# Fitting an antibody to a HicB-like antitoxin

How should a binder meet a surface where acidic side chains lie among hydrophobic patches and exposed backbone? A salt bridge, close packing and a backbone hydrogen bond may each call for a different residue. This is the problem an antibody Fv faces on our target, a HicB-like antitoxin domain-containing protein.

Every structure here is predicted, and every verdict on binding is computed from those structures rather than measured.

Target: MRKIKITAELIPAEEGGYVVYCPELDITTEGETIAEAIEMLKDAAKGYIEVVGIENIPHFSEKIVKEELELVVNG

Starting design: VH: QVQLVQSGAEVKKPGASVKVSCKASGYLFEFHLIHWVRQAPGQGLEWMGYISPRSGRTKYNEKFKGKATMTSDTSASTAYMELSSLRSDDTAVYYCAREGKGGFTLGYWGQGTTVTVSS VL: DIVMTQSPSTLSASVGDRVTITCKASQSIDNRLAWYQQKPGKAPKLLISDASSLQSGVPSRFSGSGSGTEFTLTISSLQPDDFATYFCQQHRLRPLTFGQGTKLEIK

Here is the predicted structure of the unmutated complex.
């Protein structure tokens, strides 16, 4: 079992309820309360990862080589 | 490549109903919302609401409650919007759209379905 | 509902001009504003999200700015392909609401 971290970005509605976006997976769900919206996102995330495979999700892929650079700039 | 293809134009009489379809491809349908947007002739855009295909839940702009009914069929990757008790002022182009990255922007659009209501 | 008001309603300009379109919200929407371009007979096309974030494939002559209640879309050097109707849309709160549109016409 592998633990992963994902982000829940919630957008409220005037009449109540939330749309929830997960930027790491690029999926969208909704719920009537914050708690429900988070549960719906967790459920969708598990289903999405099961279908796609975690190694095929760029944010969690170990195939990407990353290099950090420092630049000296004016300003 | 995300693509939304809508059903063809409809001509209806007042009092009738119409059901517009929106077939999605190029992404996993149940993991995103489908929004519906109306544009009357020569007018601006009005957000009608959305459906979540995974949960089946809908949220309507209050203006369209009782007029529009949104459904989806995940096995067919298709969303539907039914308009009831049509009136001449329901004449418009109706778009389906999927959200873009970062929430409630409308990043991918169907080609539109013209519904004309005339006696 | 958050009311979005665009100005001007119609803008006449020539190729090469710098044009600016303004969008005002009836209450603060932070930076949650999108801009769309629509050509006759076609669906709207998302240009900018979060006030200033340019969508992939959108020319760099398009830029957006603003926060709170006032926002602008700027085209730095107008091209023939840019004559269209432009809409702003707030994406902070449901219901989603659009400005009434600005028609950009060739002078």
């Amino acid at each position: 079992m592998r633990k992963i971290k994902i982000t829940a970005e919630l957008i409220p509605a005037e009449e109540g309820g939330y749309v929830v976006y997960c930027p790491e997976l690029d999926i969208t769900t909704e719920g009537e309360t914050i708690a429900e919206a988070i549960e719906m996102l967790k459920d969708a995330a598990k289903g999405y990862i099961e279908v796609v495979g975690i190694e095929n999700i760029p944010h969690f892929s170990e195939k990407i080589v990353k290099e950090e650079l420092e630049l000296v700039v004016n300003g | 490549q995300v693509q939304l293809v809508q059903s063809g134009a409809e001509v209806k009489k007042p009092g009738a109903s119409v059901k517009v379809s929106c077939k999605a491809s190029g992404y996993l349908f149940e993991f995103h919302l489908i929004h519906w947007v109306r544009q009357a002739p020569g007018q601006g855009l009005e957000w009608m609401g959305y459906i979540s295909p995974r949960s089946g839940r809908t949220k309507y702009n209050e203006k369209f409650k009782g007029k529009a009914t949104m459904t989806s069929d995940t096995s067919a990757s298709t969303a539907y919007m039914e308009l009831s008790s049509l009136r001449s002022d329901d004449t418009a182009v109706y778009y389906c759209a999927r959200e873009g990255k970062g929430g409630f922007t409308l990043g991918y659009w169907g080609q539109g379905t013209t519904v004309t209501v005339s006696s | 509902d958050i009311v979005m008001t665009q100005s001007p309603s119609t803008l006449s300009a020539s190729v090469g001009d710098r044009v600016t379109i303004t969008c005002k919200a009836s209450q603060s929407i932070d930076n949650r504003l999108a801009w769309y371009q629509q050509k006759p007979g076609k669906a709207p096309k998302l240009l900018i999200s979060d006030a200033s974030s340019l969508q992939s494939g959108v020319p760099s002559r398009f830029s957006g700015s603003g926060s709170g209640t006032e926002f602008t879309l700027t085209i730095s050097s107008l091209q023939p392909d840019d004559f269209a109707t432009y809409f702003c849309q707030q994406h902070r709160l449901r219901p989603l609401t659009f400005g009434q549109g600005t028609k950009l016409e060739i002078k």

HC and LC mark the binder's heavy and light chains; residues without either prefix belong to the target. Numbering is sequential along each chain. Each variant is built on and compared with the baseline, the best design so far.

## The heavy-chain loops and their surroundings

Problem. In CDR-H1, HC F31 rests against target I27, A44, G47 and Y48 and pairs backbones with T28, while HC H32 contacts D26. In CDR-H2, HC R54 forms a salt bridge with D43. What follows from HC F31T, HC H32T and HC R54N?

Solution. Predicted affinity decreases sharply, and no reliable binding geometry emerges. Losing the aromatic ring is a plausible cause, though the three changes cannot be separated.

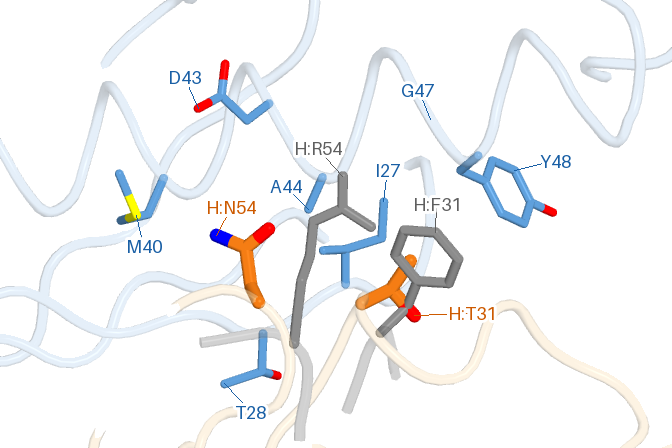
HC F31T and HC R54N near target I27, D43 and Y48, with old side chains gray, new ones orange and target residues blue. In every panel, a dashed line is a polar contact in that particular model; the text goes by what most predictions agree on, which may be fewer bonds.

Problem. In CDR-H3, HC R98 grazes target D26, and HC K101 grazes Y21 and D26. LC R32 in CDR-L1 has no regular partner. What do HC R98K, HC K101S and LC R32N do?

Solution. Predicted affinity is about the same, so the baseline stays. None of the replacements holds a contact, although HC F104 now reaches Y21. The old side chains probably contribute little.

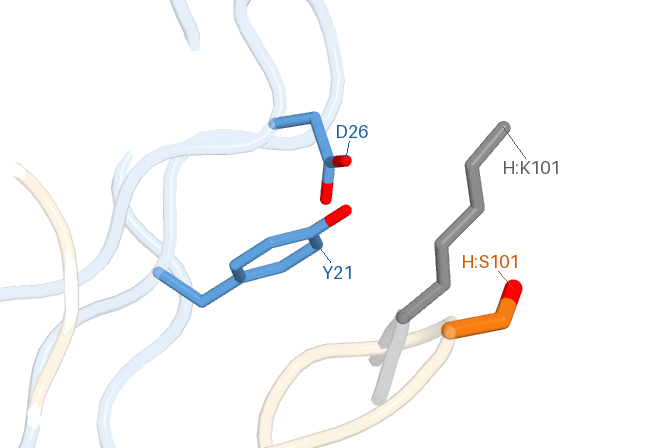
HC K101S beside target Y21 and D26.

Problem. HC S55 in CDR-H2 hydrogen-bonds to target E30. How does HC S55Y fare?

Solution. The model finds binding about as likely as before, and serine stays. Tyrosine lies against M40 and hydrogen-bonds to D43 and the backbone of M40 and A44. Giving up the E30 bond may offset these gains.

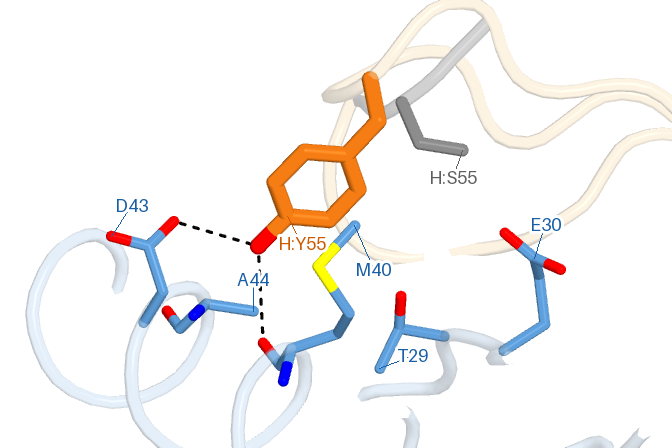
HC S55Y among target E30, M40, D43 and A44.

Problem. In CDR-L3, LC R94 touches target A13 and bonds to the backbone of E14, G16 and G17, while LC P95 skims E14. HC H32 meets D26, and HC R54 meets D43. What about HC H32K, HC R54L, LC R94N and LC P95Y?

Solution. By the model, this variant is less likely to bind. HC K32 gains a salt bridge to D26 and LC Y95 leans on E14. However, the D43 bridge and the backbone bonds of LC R94 disappear, which may cost more.

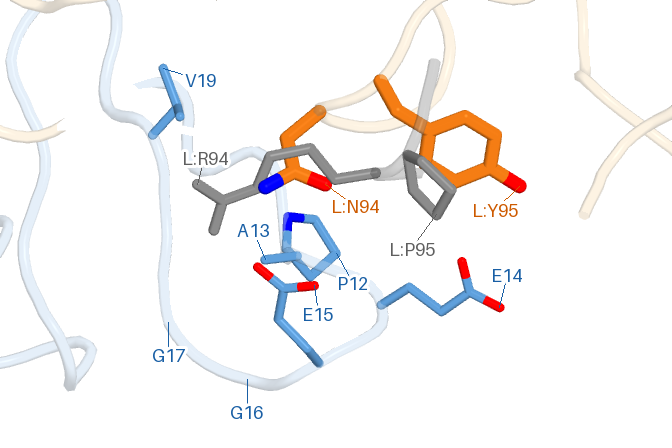
LC R94N and LC P95Y along target P12 to G17.

Problem. HC R54 contacts D43 and A44 on the target helix. In CDR-H3, HC K101 hardly reaches D26, and HC F104 covers I11 and V19. What comes of HC R54Y, HC K101R and HC F104L?

Solution. Predicted affinity increases, and this becomes the baseline. HC Y54 lies across M40, D43 and A44, hydrogen-bonding to D43 and the A44 backbone. HC R101 forms a salt bridge with D26 and bonds to the P23 backbone, while HC L104 keeps the hydrophobic contacts. Broader helix packing and arginine's longer reach may both help.

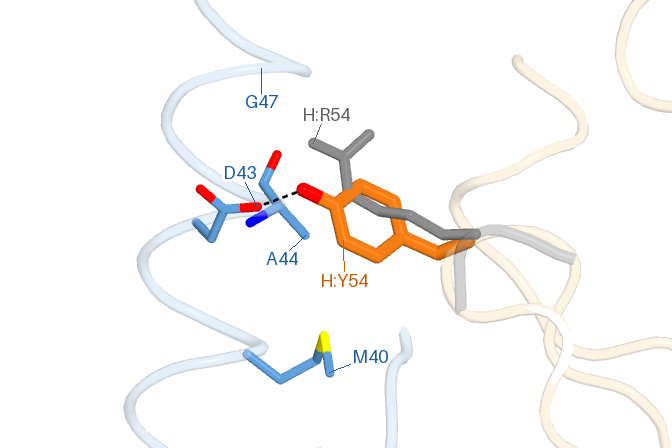
HC R54Y beside target M40, D43 and A44.

Problem. HC F31 sits between target I27 and the helix, HC R101 pairs with D26, and LC L93 in CDR-L3 touches P12 and E14. What is the effect of HC F31Y, HC R101P and LC L93N?

Solution. Modelled affinity decreases. HC Y31 adds a bond to the Y48 backbone but leaves G47, proline gives up the D26 bridge, and LC N93 loses P12. These losses plausibly outweigh the added bond.

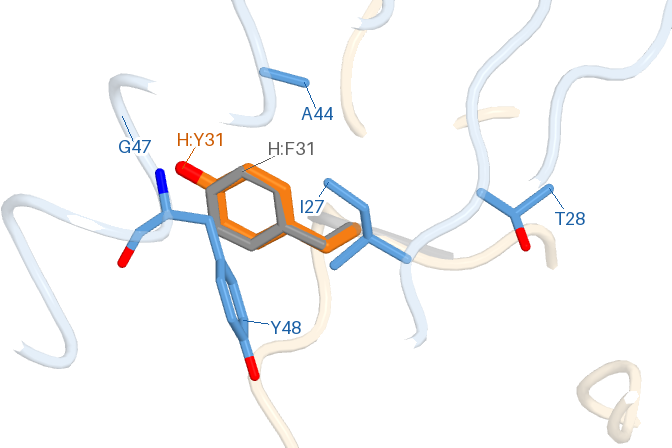
HC F31Y among target I27, A44, G47 and Y48.

## The target's acidic loop and helix

Problem. In the current baseline, LC R94 touches target A13, forms a salt bridge with E15 and bonds to the G16 backbone. What does LC R94L do alone?

Solution. It brings a large increase in predicted affinity and is carried forward. Leucine keeps A13, and its backbone hydrogen-bonds to those of P12 and E14. HC K59 trades its E32 bridge for A13 and the G16 backbone, and HC Y50 gains E30. A compact side chain may let this loop settle against both chains, a fit apparently worth more than the charge pairs.

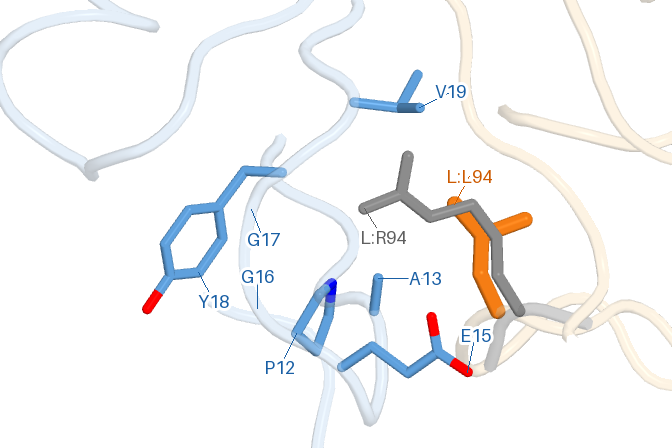
LC R94L near target P12, A13, E15 and G16.

Problem. HC Y54 spans the helix, and LC P95 rests on target E14. HC G102 in CDR-H3 brushes Y21, as LC H91 in CDR-L3 does I11. How do HC Y54L, HC G102F, LC H91Y and LC P95N fare?

Solution. Binding becomes less likely in the model. HC L54 retains only A44, LC N95 leaves E14, and neither new aromatic ring gains a firm contact. Reduced packing is the likely explanation.

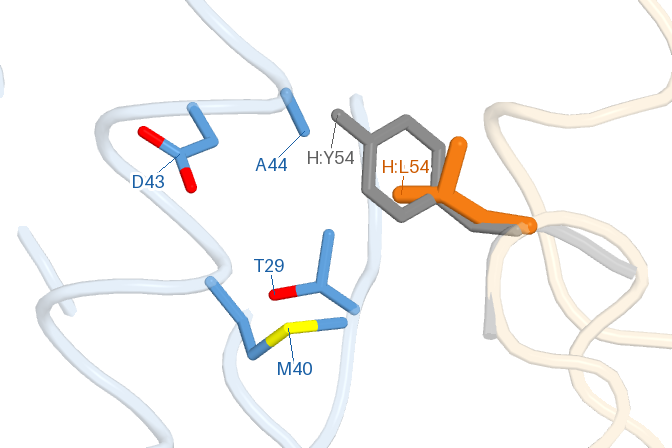
HC Y54L beside target M40, D43 and A44.

Problem. HC F31 and HC Y54 lie against the helix, HC S55 bonds to target E30, and LC L94 pairs with the loop backbone. What follows from HC F31D, HC Y54R, HC S55D and LC L94I?

Solution. Computed affinity decreases steeply, and the model cannot place the antibody with confidence. Removing two rings while bringing two carboxylates to an acidic surface probably contributes.

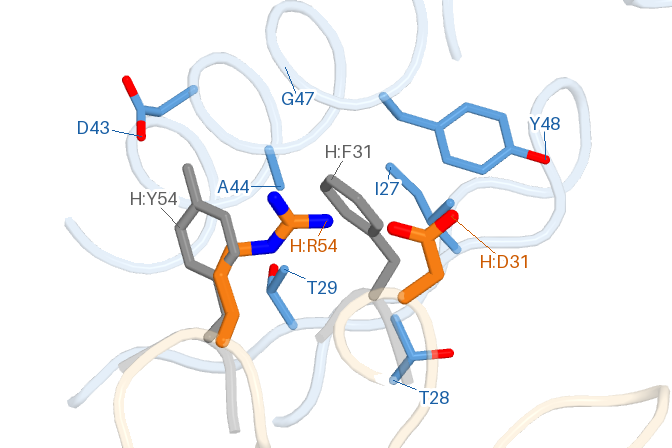
HC F31D and HC Y54R, overlaid on the baseline pose, near target I27, D43 and Y48.

Problem. HC F31 and HC Y54 meet the helix, HC H32 meets target D26, and LC P95 meets E14. What about HC F31Y, HC H32Q, HC Y54K and LC P95T?

Solution. The variant is far less likely to bind, by the model. HC Y31 keeps the ring contacts, HC Q32 bonds to D26 and T28, and HC K54 pairs with D43. Packing on M40 and E14 fades at the changed positions, but the contacts do not fully explain so large a drop.

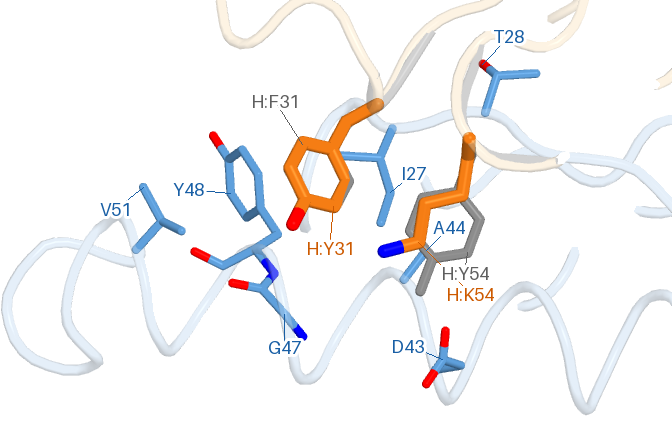
HC F31Y and HC Y54K near target I27, D43, A44 and Y48.

Problem. HC T58 in CDR-H2 and HC G107 in CDR-H3 make no lasting target contact. LC H91 brushes target I11, and LC L93 touches P12 and E14. What do HC T58A, HC G107L, LC H91Y and LC L93I do?

Solution. Predicted affinity increases, and all four enter the baseline. LC I93 adds A13, LC Y91 still only brushes I11, and both heavy-chain replacements remain out of contact. Elsewhere, HC S55 gains M40. Closer loop packing or an indirect change in loop shape could be responsible.

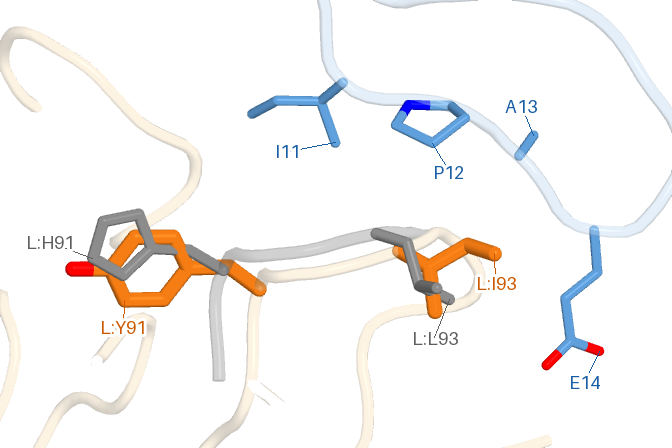
LC L93I and LC H91Y along target I11 to E14.

## The strand face and its edges

Problem. In CDR-H2, HC R57 forms salt bridges with target E30, E32 and E36, while HC K59 holds A13 and G16. In CDR-H3, HC E99 bonds to T28 and HC L104 covers I11 and V19. What comes of HC R57K, HC K59M, HC E99W and HC L104W?

Solution. There is a large decrease in predicted affinity. HC W104 spreads across E9 to I11 and V19 to Y21, but the salt bridges and the bonds to G16 and T28 vanish. Extra bulk apparently cannot replace these polar contacts.

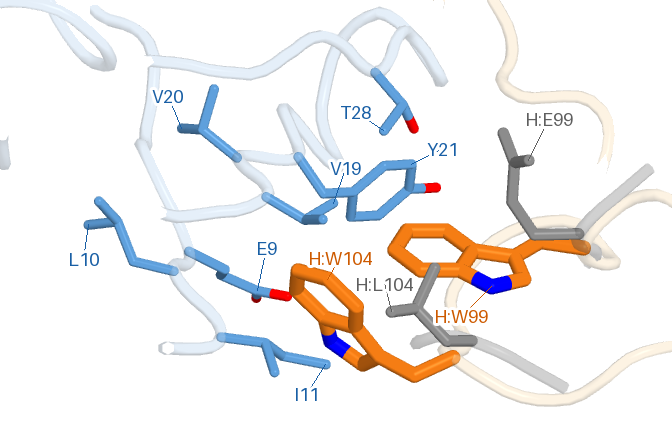
HC L104W and HC E99W over target I11, V19, Y21 and T28.

Problem. HC Y54 covers target M40, D43 and A44, HC R57 engages the glutamate cluster, and LC P95 touches E14. How do HC Y54R, HC R57I and LC P95T fare?

Solution. The model makes binding less likely. HC R54 pairs with D43 but misses M40, HC I57 merely rests on E30, and LC T95 scarcely reaches E14. The restored bridge seems too little compensation.

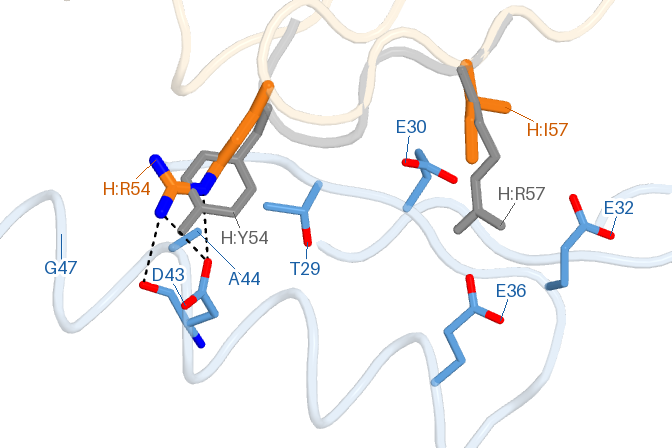
HC Y54R and HC R57I near target E30, E32, E36 and D43.

Problem. HC K59 lies against target A13 and hydrogen-bonds to the G16 backbone. What does HC K59T do alone?

Solution. Predicted affinity decreases greatly. Threonine makes no stable contact, probably because it is too short to reach the loop. This single change shows that lysine matters here even without a salt bridge.

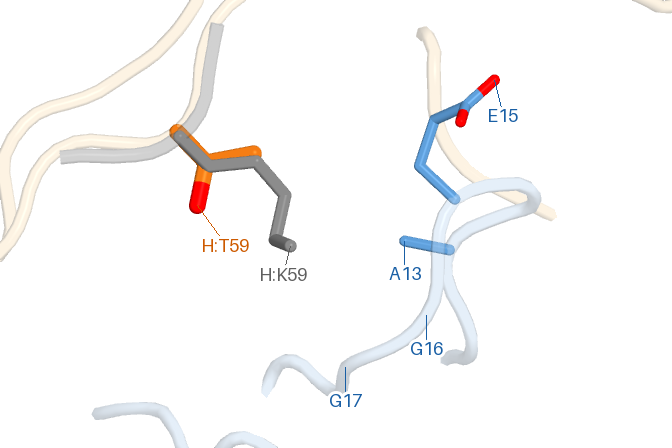
HC K59T beside target A13, E15, G16 and G17.

Problem. HC F31 nestles between target I27 and the helix, HC K59 reaches the loop, and HC L104 covers I11 and V19. What follows from HC F31I, HC K59V and HC L104V?

Solution. Modelled binding is much less likely, with no dependable pose to inspect. Losing lysine could be enough, given the previous variant, though the other smaller side chains may contribute.

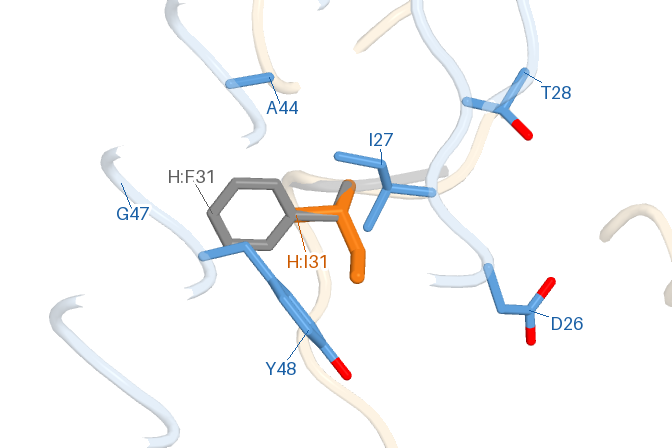
HC F31I, overlaid on the baseline pose, near target I27, A44 and Y48.

Problem. HC S52 in CDR-H2 skims target T29 and E30, and LC R92 in CDR-L3 skims I11 and P12. HC K59 and LC L94 bond to the loop backbone. What about HC S52Y, HC K59L, LC R92K and LC L94F?

Solution. Computed affinity decreases sharply. HC Y52 gains packing from T28 to E30 and on M40, and LC K92 remains marginal. However, HC L59 loses contact and LC F94 lacks the backbone pairing, suggesting that a loosened hold on the loop dominates.

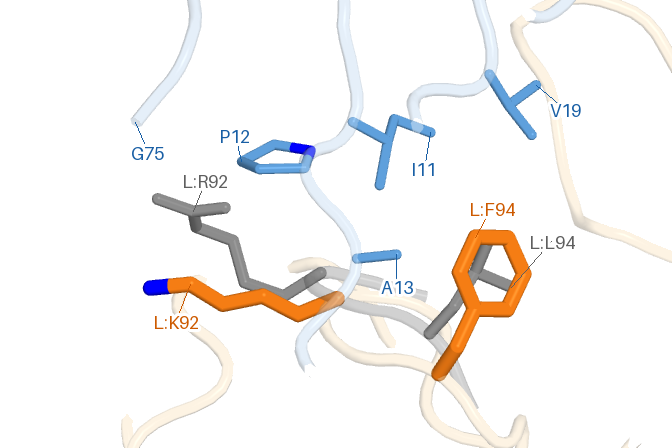
LC L94F and LC R92K near target I11, P12, A13 and V19.

Problem. HC Y50 in CDR-H2 rests on target V19 and E30, HC G103 in CDR-H3 grazes I11, and LC L94 pairs with P12 and E14. What do HC Y50P, HC G103A and LC L94I do?

Solution. The variant is predicted to be far less likely to bind, and its placement is uncertain. Proline may distort the backbone leading into CDR-H2, or isoleucine may disturb the loop pairing, but neither is tested alone.

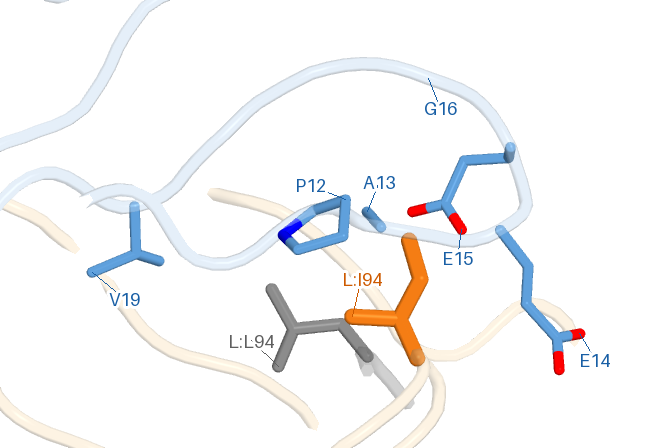
LC L94I, overlaid on the baseline pose, near target P12, A13 and E14.

Problem. With HC Y50 against target V19 and E30, what is the effect of HC Y50N alone?

Solution. Predicted affinity holds roughly steady, and the baseline is retained. Asparagine hardly reaches V19, while HC L33 and HC S52 gain contacts with T29. HC K59 exchanges its G16 bond for packing on G17. The ring thus seems dispensable, and lysine's reach may matter more than that particular bond.

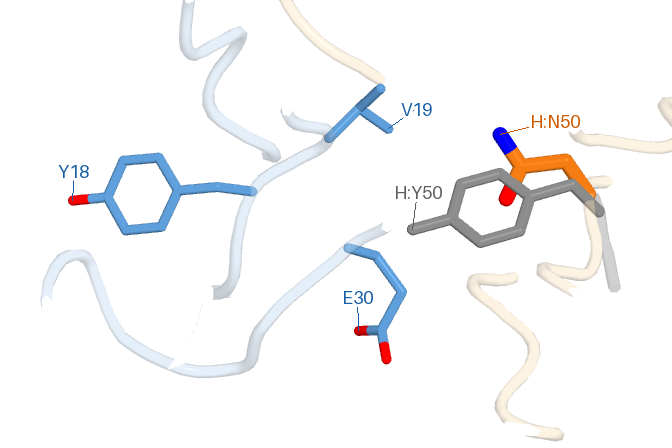
HC Y50N beside target Y18, V19 and E30.

## The whole interface

The best design carries HC R54Y, HC T58A, HC K101R, HC F104L and HC G107L, with LC H91Y, LC L93I and LC R94L. Its predicted affinity is far above that of the starting design, and its interface is modelled with confidence.

Final design: VH: QVQLVQSGAEVKKPGASVKVSCKASGYLFEFHLIHWVRQAPGQGLEWMGYISPYSGRAKYNEKFKGKATMTSDTSASTAYMELSSLRSDDTAVYYCAREGRGGLTLLYWGQGTTVTVSS VL: DIVMTQSPSTLSASVGDRVTITCKASQSIDNRLAWYQQKPGKAPKLLISDASSLQSGVPSRFSGSGSGTEFTLTISSLQPDDFATYFCQQYRILPLTFGQGTKLEIK

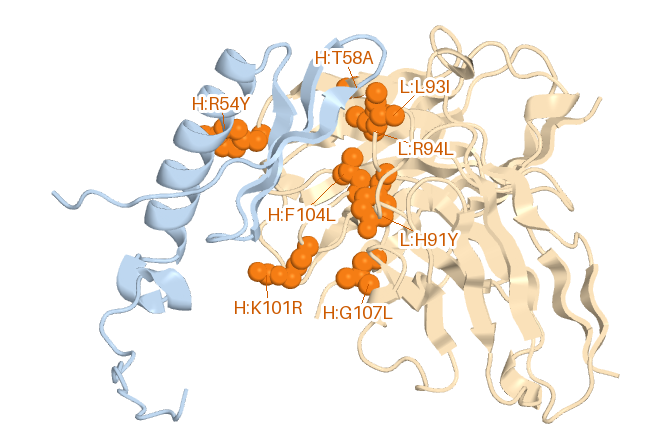
The final complex, with the target pale blue, the binder pale orange and side chains that differ from the start as orange spheres.

The clearest preferences, each supported by a single change, lie at the target loop from P12 to G17. There the predictions favor leucine over arginine at LC 94, with backbone pairing to the target, and a long lysine at HC 59. Evidence from combined changes also supports nonpolar packing by LC I93 and LC P95.

Elsewhere the evidence is likewise from combined changes. The predictions favor aromatic rings against the helix, with phenylalanine at HC 31 and a hydrogen-bonding tyrosine at HC 54. The favored designs place arginine at HC 57 for the glutamate cluster and at HC 101 for D26, a hydrogen-bond partner for T28 at HC 99, and a medium-sized hydrophobic residue at HC 104 over I11 and V19.

By the model, a designer should avoid shortening HC K59, stripping the rings from the helix, adding carboxylates beside the target's own, or trading polar contacts for bulk. Acidic as this target is, positive charge appears to help only where the side chain also fits.